# An antibody Fv against a DUF309 domain protein

The target was a DUF309 domain-containing protein from *Bellilinea caldifistulae*.

Target sequence: MEQSRYGKLHPQAGIGIELFNKGEYFEAHEALELAWREEPGPVREFYRGILQIGVAYHHILNGNYRGAVKMFNRAKKWLAAYPAFYRGVNLAQLKDDALQAEKRLIELGMENIHQFERDLLKPILLEGTPE

Starting Fv, numbered sequentially along each chain: VH: QVQLVESGGGLVQPGGSLRLSCAASGLKLRFYQMNWVRQAPGKGLEWVSVINVGGLKYYADSVKGRFTISRHNSKNTLYLEMNSLRPEDTAVYYCARLSHGIYYGLAVWGQGTTVTVSS VL: DIQLTQSPSSLSASVGDRVTITCQASQDVSKYFNWYQQKPGKAPKLLIYDKNKLETGVPSRFSASGSGTDFTFTISSLQPEDIATYYCQHSGNRRFLPYTFGGGTKVEIK

Folding the sequences together gives this model.
């Protein structure tokens, strides 16, 4: 219980979350992918789910509609297995933020992706950080 | 090491044409929105154009209809085709990569190439 | 579109002085406000993003603050290597569209 909620992240996953929160989503994905490759335990697919949200955000900002939709769909699958608060991350908030971003992306469609409101791409919240 | 290198600048007469190139290394342009920014002698920075990954292109009003941004992903090179050049287009032209996502920061710049439009 | 009025256009200060540069927006731009340094003959360098966040490797003597229409950039103790022109910059919320830059402030050592 406490280990799942307050357990450690791989050092590269910590770096990846910092990069994500700077808006460096592609670089965040690289750090999280390294953590994913080196992780044999239960946190492995948590890293994959987060990196795929980061890739989706990267695709939105760079105008790749199909890539963004694909990554949102993949991330939901992996993150469904994890509790609302996991390894110091407010995952419930991340999943809700990603859902709102996905809904807006689909509403706009491919031809209007340039109108996506950048404010919808929220930072990852760590436990004890109010937002 | 991430690097952007511009080339193709030079002296040209009003009404002339030039094509600028920006060669990238250490990053793949196919993943990033890319920009051209210019700076006239003794003046400030002026955004010129952007191309996104999906191929959408936007231009400053001052160059719209005269300049065309493009990219060749397999050559990892960004281009700016400049036509009907005017003396006010005289500037150093930089290519720059979108950084810091939602904050629209430009943290990766080339060293610039100089275009002089003069009679 | 939003206009950025940067002041002063130039200044001279001694090593160790506190330097303050202001940037005023024509409309409220509470987010997406950045600061750049450009040394003579070099490309611009991003120093501060999102109003007050330092880019990696930027010394802590650089800081910025502001909200609404009024933004301030500060060098707490000017160093010889800080001779440069500084630019404020804003970008819109909704589009892949344009960067608006201030006119720049040239900082020199007395």
């Amino acid at each position: 219980m406490e280990q799942s909620r307050y357990g450690k992240l791989h050092p590269q996953a910590g770096i990846g979350i910092e990069l994500f929160n700077k808006g460096e989503y592609f670089e965040a994905h690289e750090a999280l992918e390294l953590a994913w490759r080196e992780e044999p335990g239960p946190v492995r697919e948590f890293y994959r789910g987060i990196l795929q949200i980061g890739v989706a955000y990267h695709h939105i900002l760079n105008g790749n509609y199909r890539g963004a939709v694909k990554m949102f769909n993949r991330a939901k699958k992996w993150l469904a297995a994890y509790p609302a608060f996991y390894r110091g991350v407010n995952l419930a908030q991340l999943k809700d933020d990603a859902l709102q971003a996905e809904k807006r992306l689909i509403e706009l469609g491919m031809e209007n992706i340039h109108q996506f409101e950048r404010d919808l791409l929220k930072p990852i919240l760590l436990e004890g950080t109010p937002e | 090491q991430v690097q952007l290198v511009e080339s193709g600048g030079g002296l040209v007469q009003p009404g002339g044409s030039l094509r600028l190139s920006c060669a990238a290394s250490g990053l793949k342009l196919r993943f990033y929105q890319m920009n051209w920014v210019r700076q006239a002698p003794g003046k400030g920075l002026e955004w010129v154009s952007v191309i996104n990954v999906g191929g959408l292109k936007y231009y400053a009003d001052s160059v719209k209809g005269r300049f065309t941004i493009s990219r060749h992903n397999s050559k990892n090179t960004l281009y700016l085709e400049m036509n009907s050049l005017r003396p006010e287009d005289t500037a150093v032209y930089y290519c720059a990569r979108l950084s810091h996502g939602i904050y629209y920061g430009l943290a990766v710049w080339g060293q610039g190439t100089t275009v002089t439009v003069s009679s | 579109d939003i206009q950025l009025t940067q002041s002063p256009s130039s200044l001279s200060a001694s090593v160790g002085d506190r330097v303050t540069i202001t940037c005023q927006a024509s409309q409220d731009v509470s987010k997406y406000f950045n600061w750049y340094q450009q040394k003579p003959g070099k490309a611009p360098k991003l120093l501060i993003y999102d109003k007050n966040k330092l880019e990696t490797g930027v010394p802590s003597r650089f800081s910025a603050s502001g909200s609404g229409t009024d933004f301030t950039f500060t060098i707490s103790s000017l160093q010889p290597e800080d001779i440069a022109t500084y630019y404020c910059q804003h970008s819109g919320n909704r589009r892949f569209l344009p960067y608006t830059f201030g006119g720049g402030t040239k900082v020199e050592i007395k």

Nothing here was measured experimentally: the structures and the effects on binding are all computational predictions.

## CDR-H3 and target E24

The first mutant, VH S99I, replaced a CDR-H3 serine that only grazed target E24. Its predicted effect was much weaker binding, and the starting design remained the baseline. The mutant had no reliable bound structure. A branched hydrocarbon may have been a poor substitute for a small polar group beside an acidic residue.

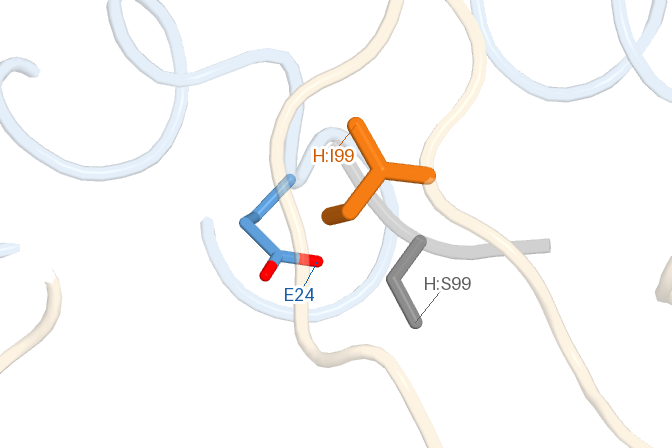
VH S99I near target E24, overlaid on the baseline pose, with the old side chain gray, the new one orange and target residues blue. In every panel, a dashed line is a polar contact in that particular model; the text counts only contacts that most of the models share.

VH L98K/Y103N changed two more CDR-H3 residues: the leucine had brushed target L61 and N62, and the tyrosine target K22 and R118. The predicted outcome was a large loss of binding, and both mutations were dropped. The model could not place the mutant with confidence. Either the new charge or the missing ring might have unsettled the loop.

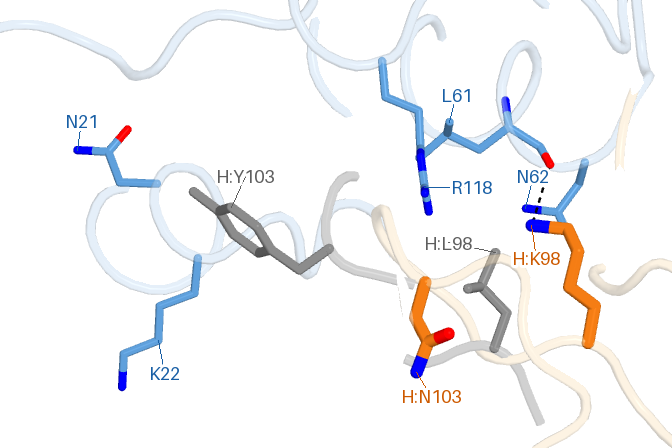
VH L98K/Y103N with target N21, K22, L61, N62 and R118.

## The surface around target H114 and R118

VL R94M removed a CDR-L3 arginine in faint contact with target H114, Q115 and F116. According to the structural model, it sharply decreased binding, leaving no dependable pose. Such light contacts did not explain so large an effect, although a positive charge may have been useful near target E117.

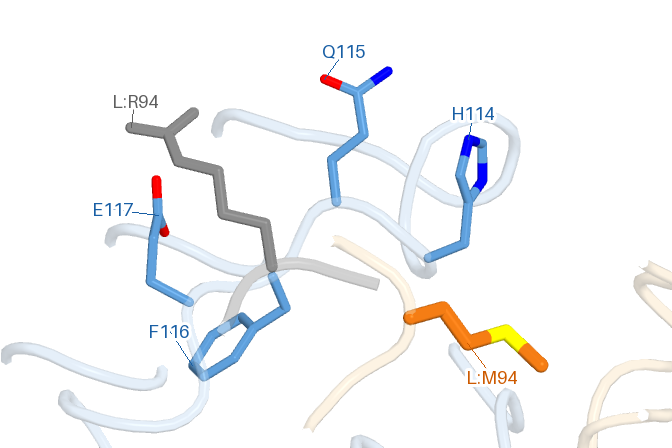
VL R94M overlaid on the baseline pose, with target H114, Q115, F116 and E117.

VL T56A/F96V paired a CDR-L2 threonine that had no steady target contact with a CDR-L3 phenylalanine that rested against target H114. This mutant was predicted to associate less readily than the baseline, and its placement was uncertain. Loss of the ring beside the histidine was a plausible cause, but neither mutation was tested alone.

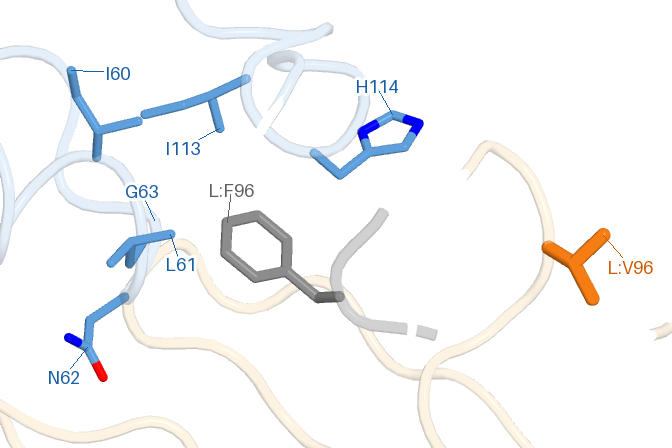
VL F96V overlaid on the baseline pose, with target residues including L61, I113 and H114.

VL N93R altered a CDR-L3 asparagine that hydrogen-bonded to target R118 through its main chain, and to the backbone of target R118 and D119 through its side chain. The expected effect was weaker binding. No clear pose emerged. Arginine was probably too long to reproduce the amide's bonds, and would have brought a like charge toward target R118.

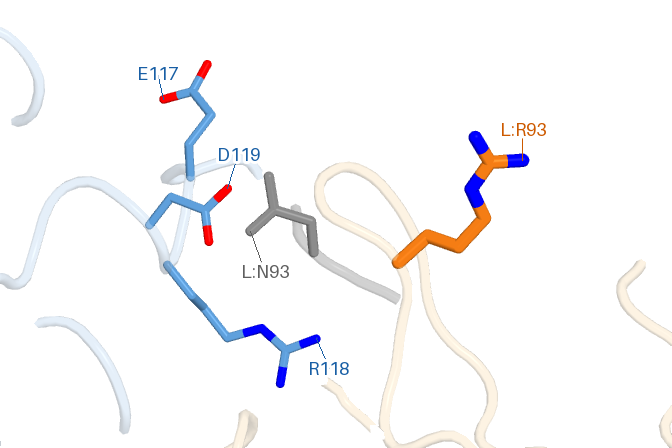
VL N93R overlaid on the baseline pose, with target E117, R118 and D119.

VH Y104L replaced a CDR-H3 tyrosine that lay against target R118. The computed outcome was a loss of binding, with no trustworthy model of the complex. An aromatic face can stack on the flat, charged end of an arginine, an interaction that leucine presumably could not supply.

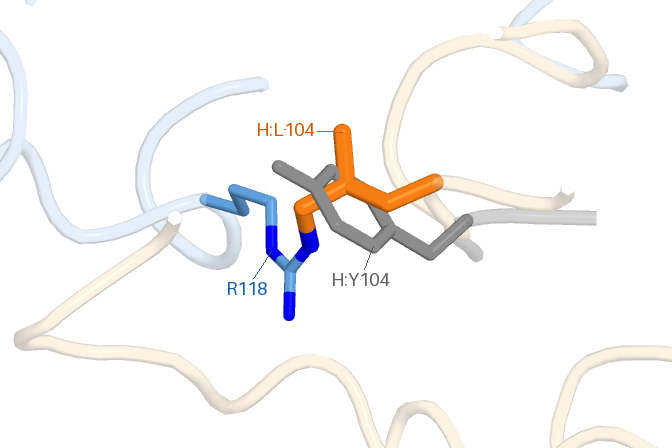
VH Y104L with target R118.

VL R95P changed a CDR-L3 arginine that made only glancing contact with target H114. In the model it decreased binding, and the bound arrangement was left in doubt. With so little direct contact to lose, the cost may have come from proline restricting the backbone at this point in the loop.

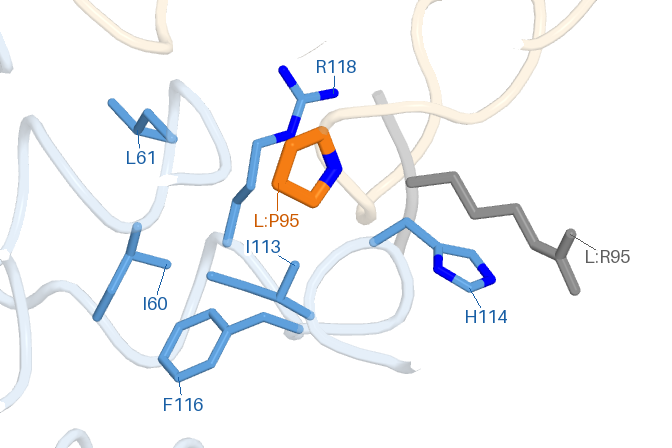
VL R95P with target residues including L61, H114, F116 and R118.

## CDR-H2 and the neighboring loops

VH G54Y put a large ring in place of a CDR-H2 glycine that skimmed target N62 and G63. The mutant was predicted to associate far less readily than the baseline and could not be positioned reliably. Glycine allows close approach and unusual backbone angles, either of which may have been needed where this target helix ends in a loop.

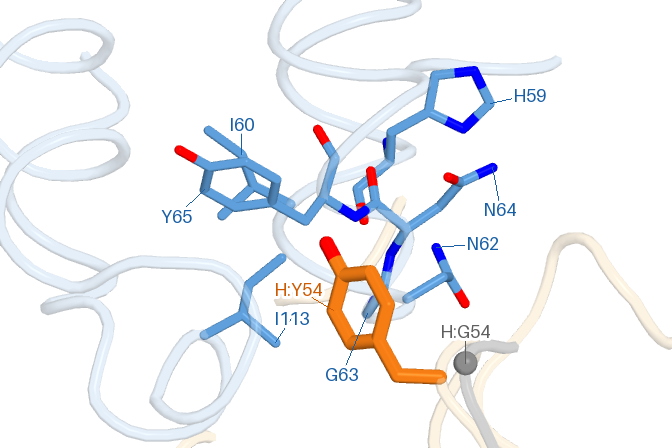
VH G54Y overlaid on the baseline pose, with target residues including N62, G63 and N64.

VL P98F replaced a CDR-L3 proline that had no consistent contact with the target. The predicted effect was stronger binding, and this mutant became the baseline. The new phenylalanine packed against target H114. Elsewhere, VH Y104 gained packing and a hydrogen bond to the backbone at target L61, and VL N93 bonded to the backbone of target H114, while VL S91 lost its side-chain bond to target R118. The ring probably helped by covering histidine surface that proline had not reached.

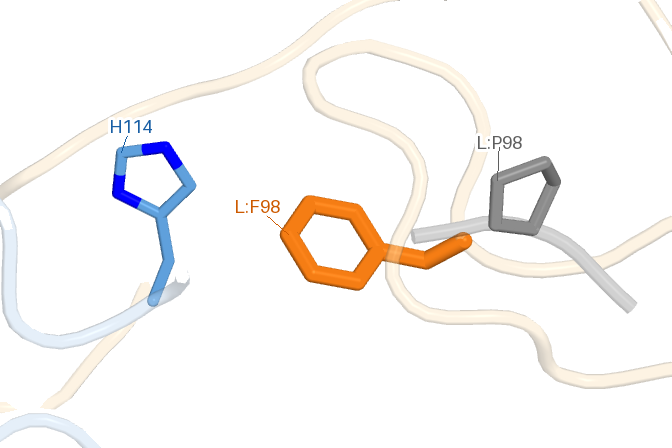
VL P98F with target H114.

VH N52S/VL R95L shortened a CDR-H2 asparagine that sat against target G63 and removed the arginine grazing target H114. The predicted outcome was a large loss of binding, without a credible pose. Serine may have been too short to maintain the fit against the target loop, but its share could not be separated from that of the leucine.

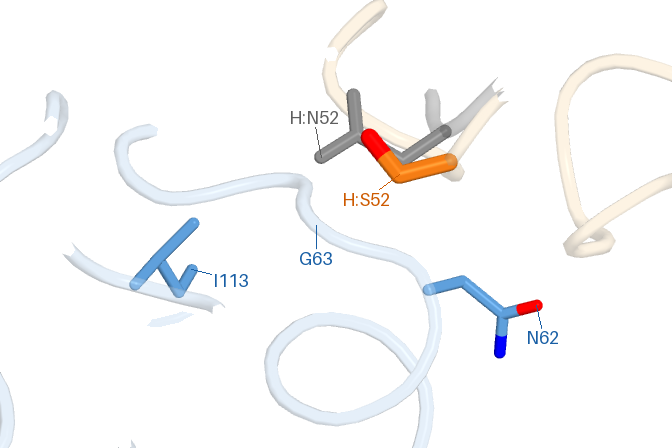
VH N52S overlaid on the baseline pose, with target N62, G63 and I113.

## Tyrosines and the CDR-H3 loop

VH Y32G/VL Y32F changed a tyrosine in each chain. The VH residue had packed against target F26 and H58, while the VL residue had leaned on target R118 and hydrogen-bonded to target D119. According to the model, the pair greatly decreased binding, and no firm pose was found. One mutation removed an entire side chain and the other a bonding hydroxyl, so either could have been responsible.

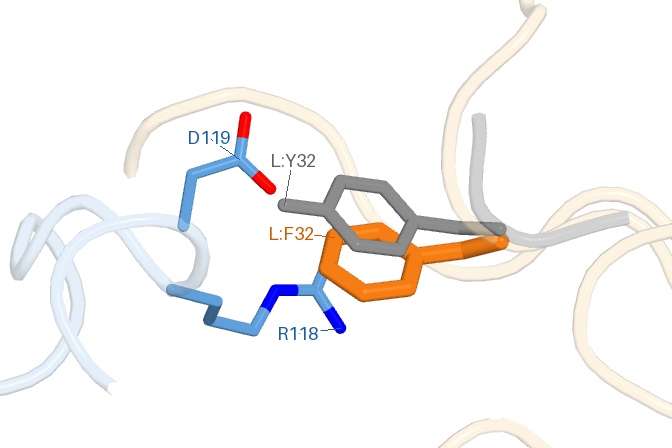
VL Y32F overlaid on the baseline pose, with target R118 and D119.

VH Y104I returned to the CDR-H3 tyrosine, which now touched both target L61 and R118 and hydrogen-bonded to the backbone of the former. The mutant was predicted to associate far less readily than the baseline, with an unresolved pose. Taken with the leucine result, this suggested that hydrophobic bulk could not replace the ring and its hydroxyl.

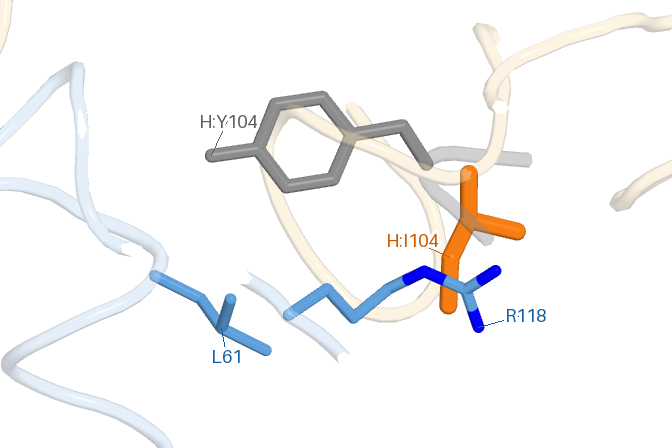
VH Y104I with target L61 and R118.

VH S99N offered a larger polar residue in place of the serine at the edge of target E24. Its computed effect was weaker binding. The asparagine reached target G23, E24 and E27 only marginally, and VL N93 lost its bond to the backbone of target H114. Since isoleucine had also fared poorly, this position seemed to prefer a small residue, whatever the polarity of the alternative.

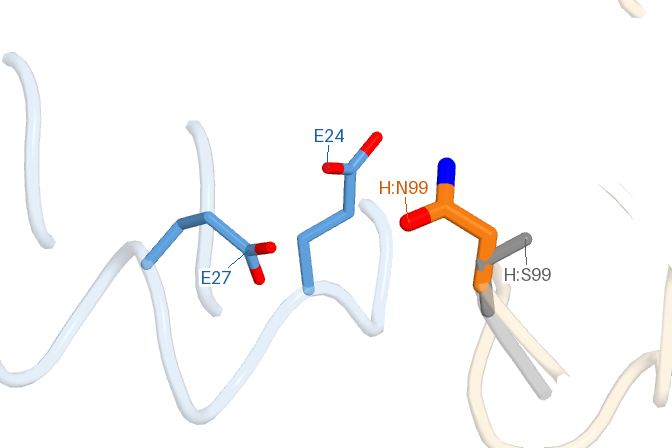
VH S99N with target E24 and E27.

## Between target N62 and H114

VH Q33M changed a CDR-H1 glutamine that packed against target N62 and hydrogen-bonded to it through the main chain. The predicted outcome was a large gain in binding, making this the new baseline. Methionine kept both contacts and also reached target H114, and the pose shifted. New hydrogen bonds joined VH N52 to target H114 and the VH H100 backbone to target N62, and VH L56 met target E111. Bonds from VH Y58, G101 and I102 to target H114, G23 and R118, respectively, were lost. A flexible nonpolar side chain may have fitted here better than an amide, although the rearrangement made the gain hard to assign to one contact.

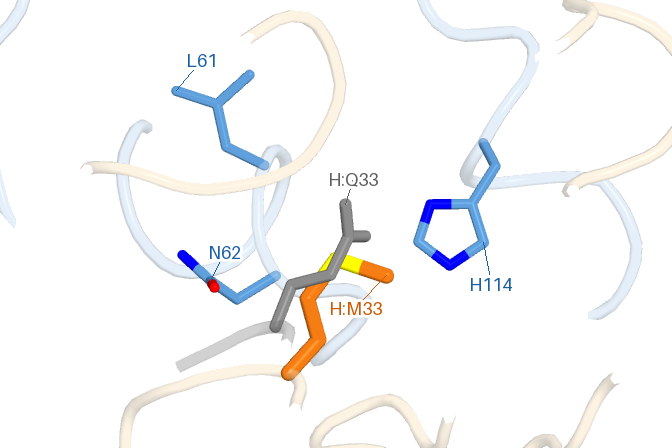
VH Q33M with target L61, N62 and H114.

VL R95Q/L97P changed two CDR-L3 residues: the arginine, by now without steady target contact, and a leucine that lay against target H114. According to the structural model, the pair increased binding, and both mutations entered the baseline. Neither new residue touched the target consistently. Hydrogen bonds formed from VH Y58 to target H114, from VL Y32 to target D119 and from VL R94 to the backbone of target Q115, while VH M33 and N52 lost their contacts with target H114. The benefit was probably indirect, perhaps through loop shape, and could not be credited to either mutation alone.

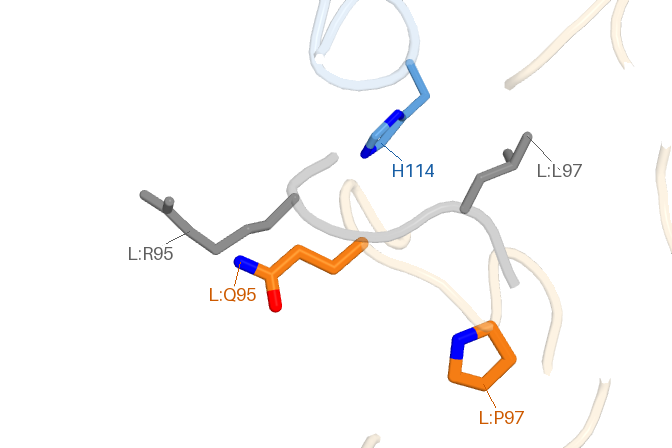
VL R95Q/L97P with target H114, the previous binder overlaid on the new pose.

## Contacts with target E24, N62 and G63

VH H100S shortened a CDR-H3 histidine that packed against target E24 and bonded through its backbone to target N62. The mutant was predicted to associate far less readily than the baseline. Serine made a hydrogen bond to target E27 but kept neither original contact. Bonds from VH Y58 to target H114 and from VH Y104 to the backbone of target G23 also disappeared, as did a like-charge approach between VL K31 and target R118. The histidine ring may have braced the loop in a way that one new hydrogen bond could not.

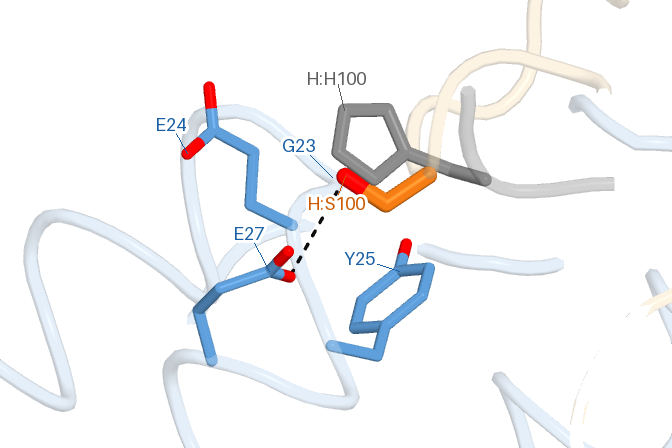
VH H100S with target G23, E24, Y25 and E27.

VH N52R lengthened the asparagine that rested against target G63 and gave it a charge. The predicted effect was much weaker binding, with no convincing pose, and the baseline was retained. Arginine may have been too large for this close approach to the target backbone.

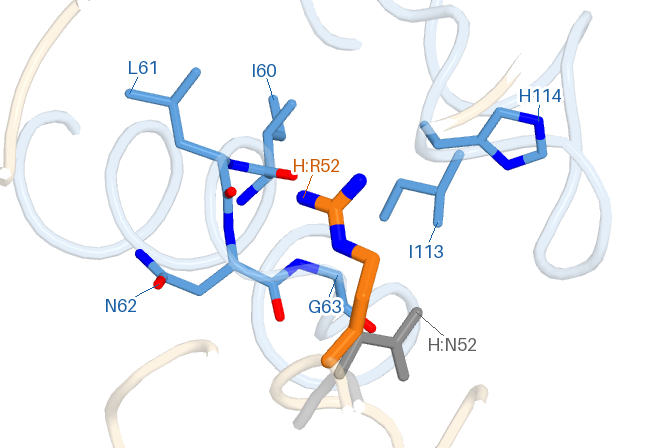
VH N52R overlaid on the baseline pose, with target residues including N62, G63 and H114.

## What the target wanted from a binder

The best design carried VH Q33M and VL R95Q/L97P/P98F. Its interface was modelled with confidence, and it was predicted to bind far better than the starting Fv.

Final sequence: VH: QVQLVESGGGLVQPGGSLRLSCAASGLKLRFYMMNWVRQAPGKGLEWVSVINVGGLKYYADSVKGRFTISRHNSKNTLYLEMNSLRPEDTAVYYCARLSHGIYYGLAVWGQGTTVTVSS VL: DIQLTQSPSSLSASVGDRVTITCQASQDVSKYFNWYQQKPGKAPKLLIYDKNKLETGVPSRFSASGSGTDFTFTISSLQPEDIATYYCQHSGNRQFPFYTFGGGTKVEIK

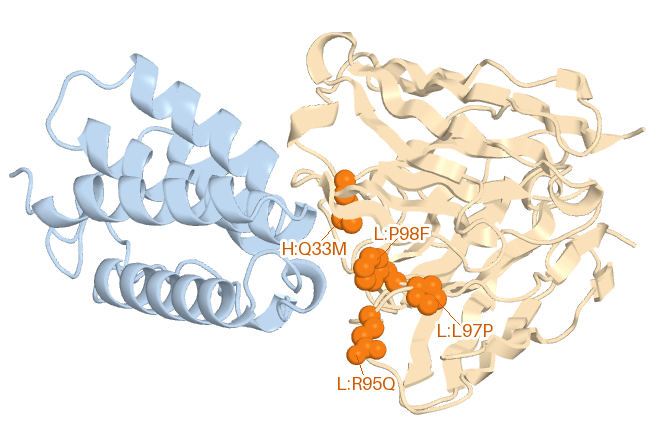
The final complex, with the target pale blue, the binder pale orange and the side chains that differ from the start as orange spheres.

Around target N62 and G63, the predictions favored a close fit with main-chain hydrogen bonds, supplied by VH M33, V53, G54 and H100. Methionine was preferred to glutamine at VH 33, with asparagine retained at VH 52 and glycine at VH 54. Nearby, VH F31 and Y32 covered target F26 and H58, and the ring of VH H100 lay against target E24.

At target H114 and R118, the predictions favored aromatic and hydrophobic partners: VL F98, VH Y58 and VH I102 for the histidine, and VH Y103, VH Y104 and VL Y32 for the arginine. Complementary charges completed this patch, pairing VL D50 with target R118, VL K31 with target D119 and VL R94 with target E117.

The predictions argued against enlarging VH S99, G54 or N52, shrinking VH H100, making VH Y104 aliphatic, and introducing VL N93R or R94M. Proline depended on context, being disfavored at VL 95 but accepted at VL 97 alongside VL R95Q. Sparse contact did not mark a position as free to change: several residues that hardly reached the target were predicted to be costly to replace.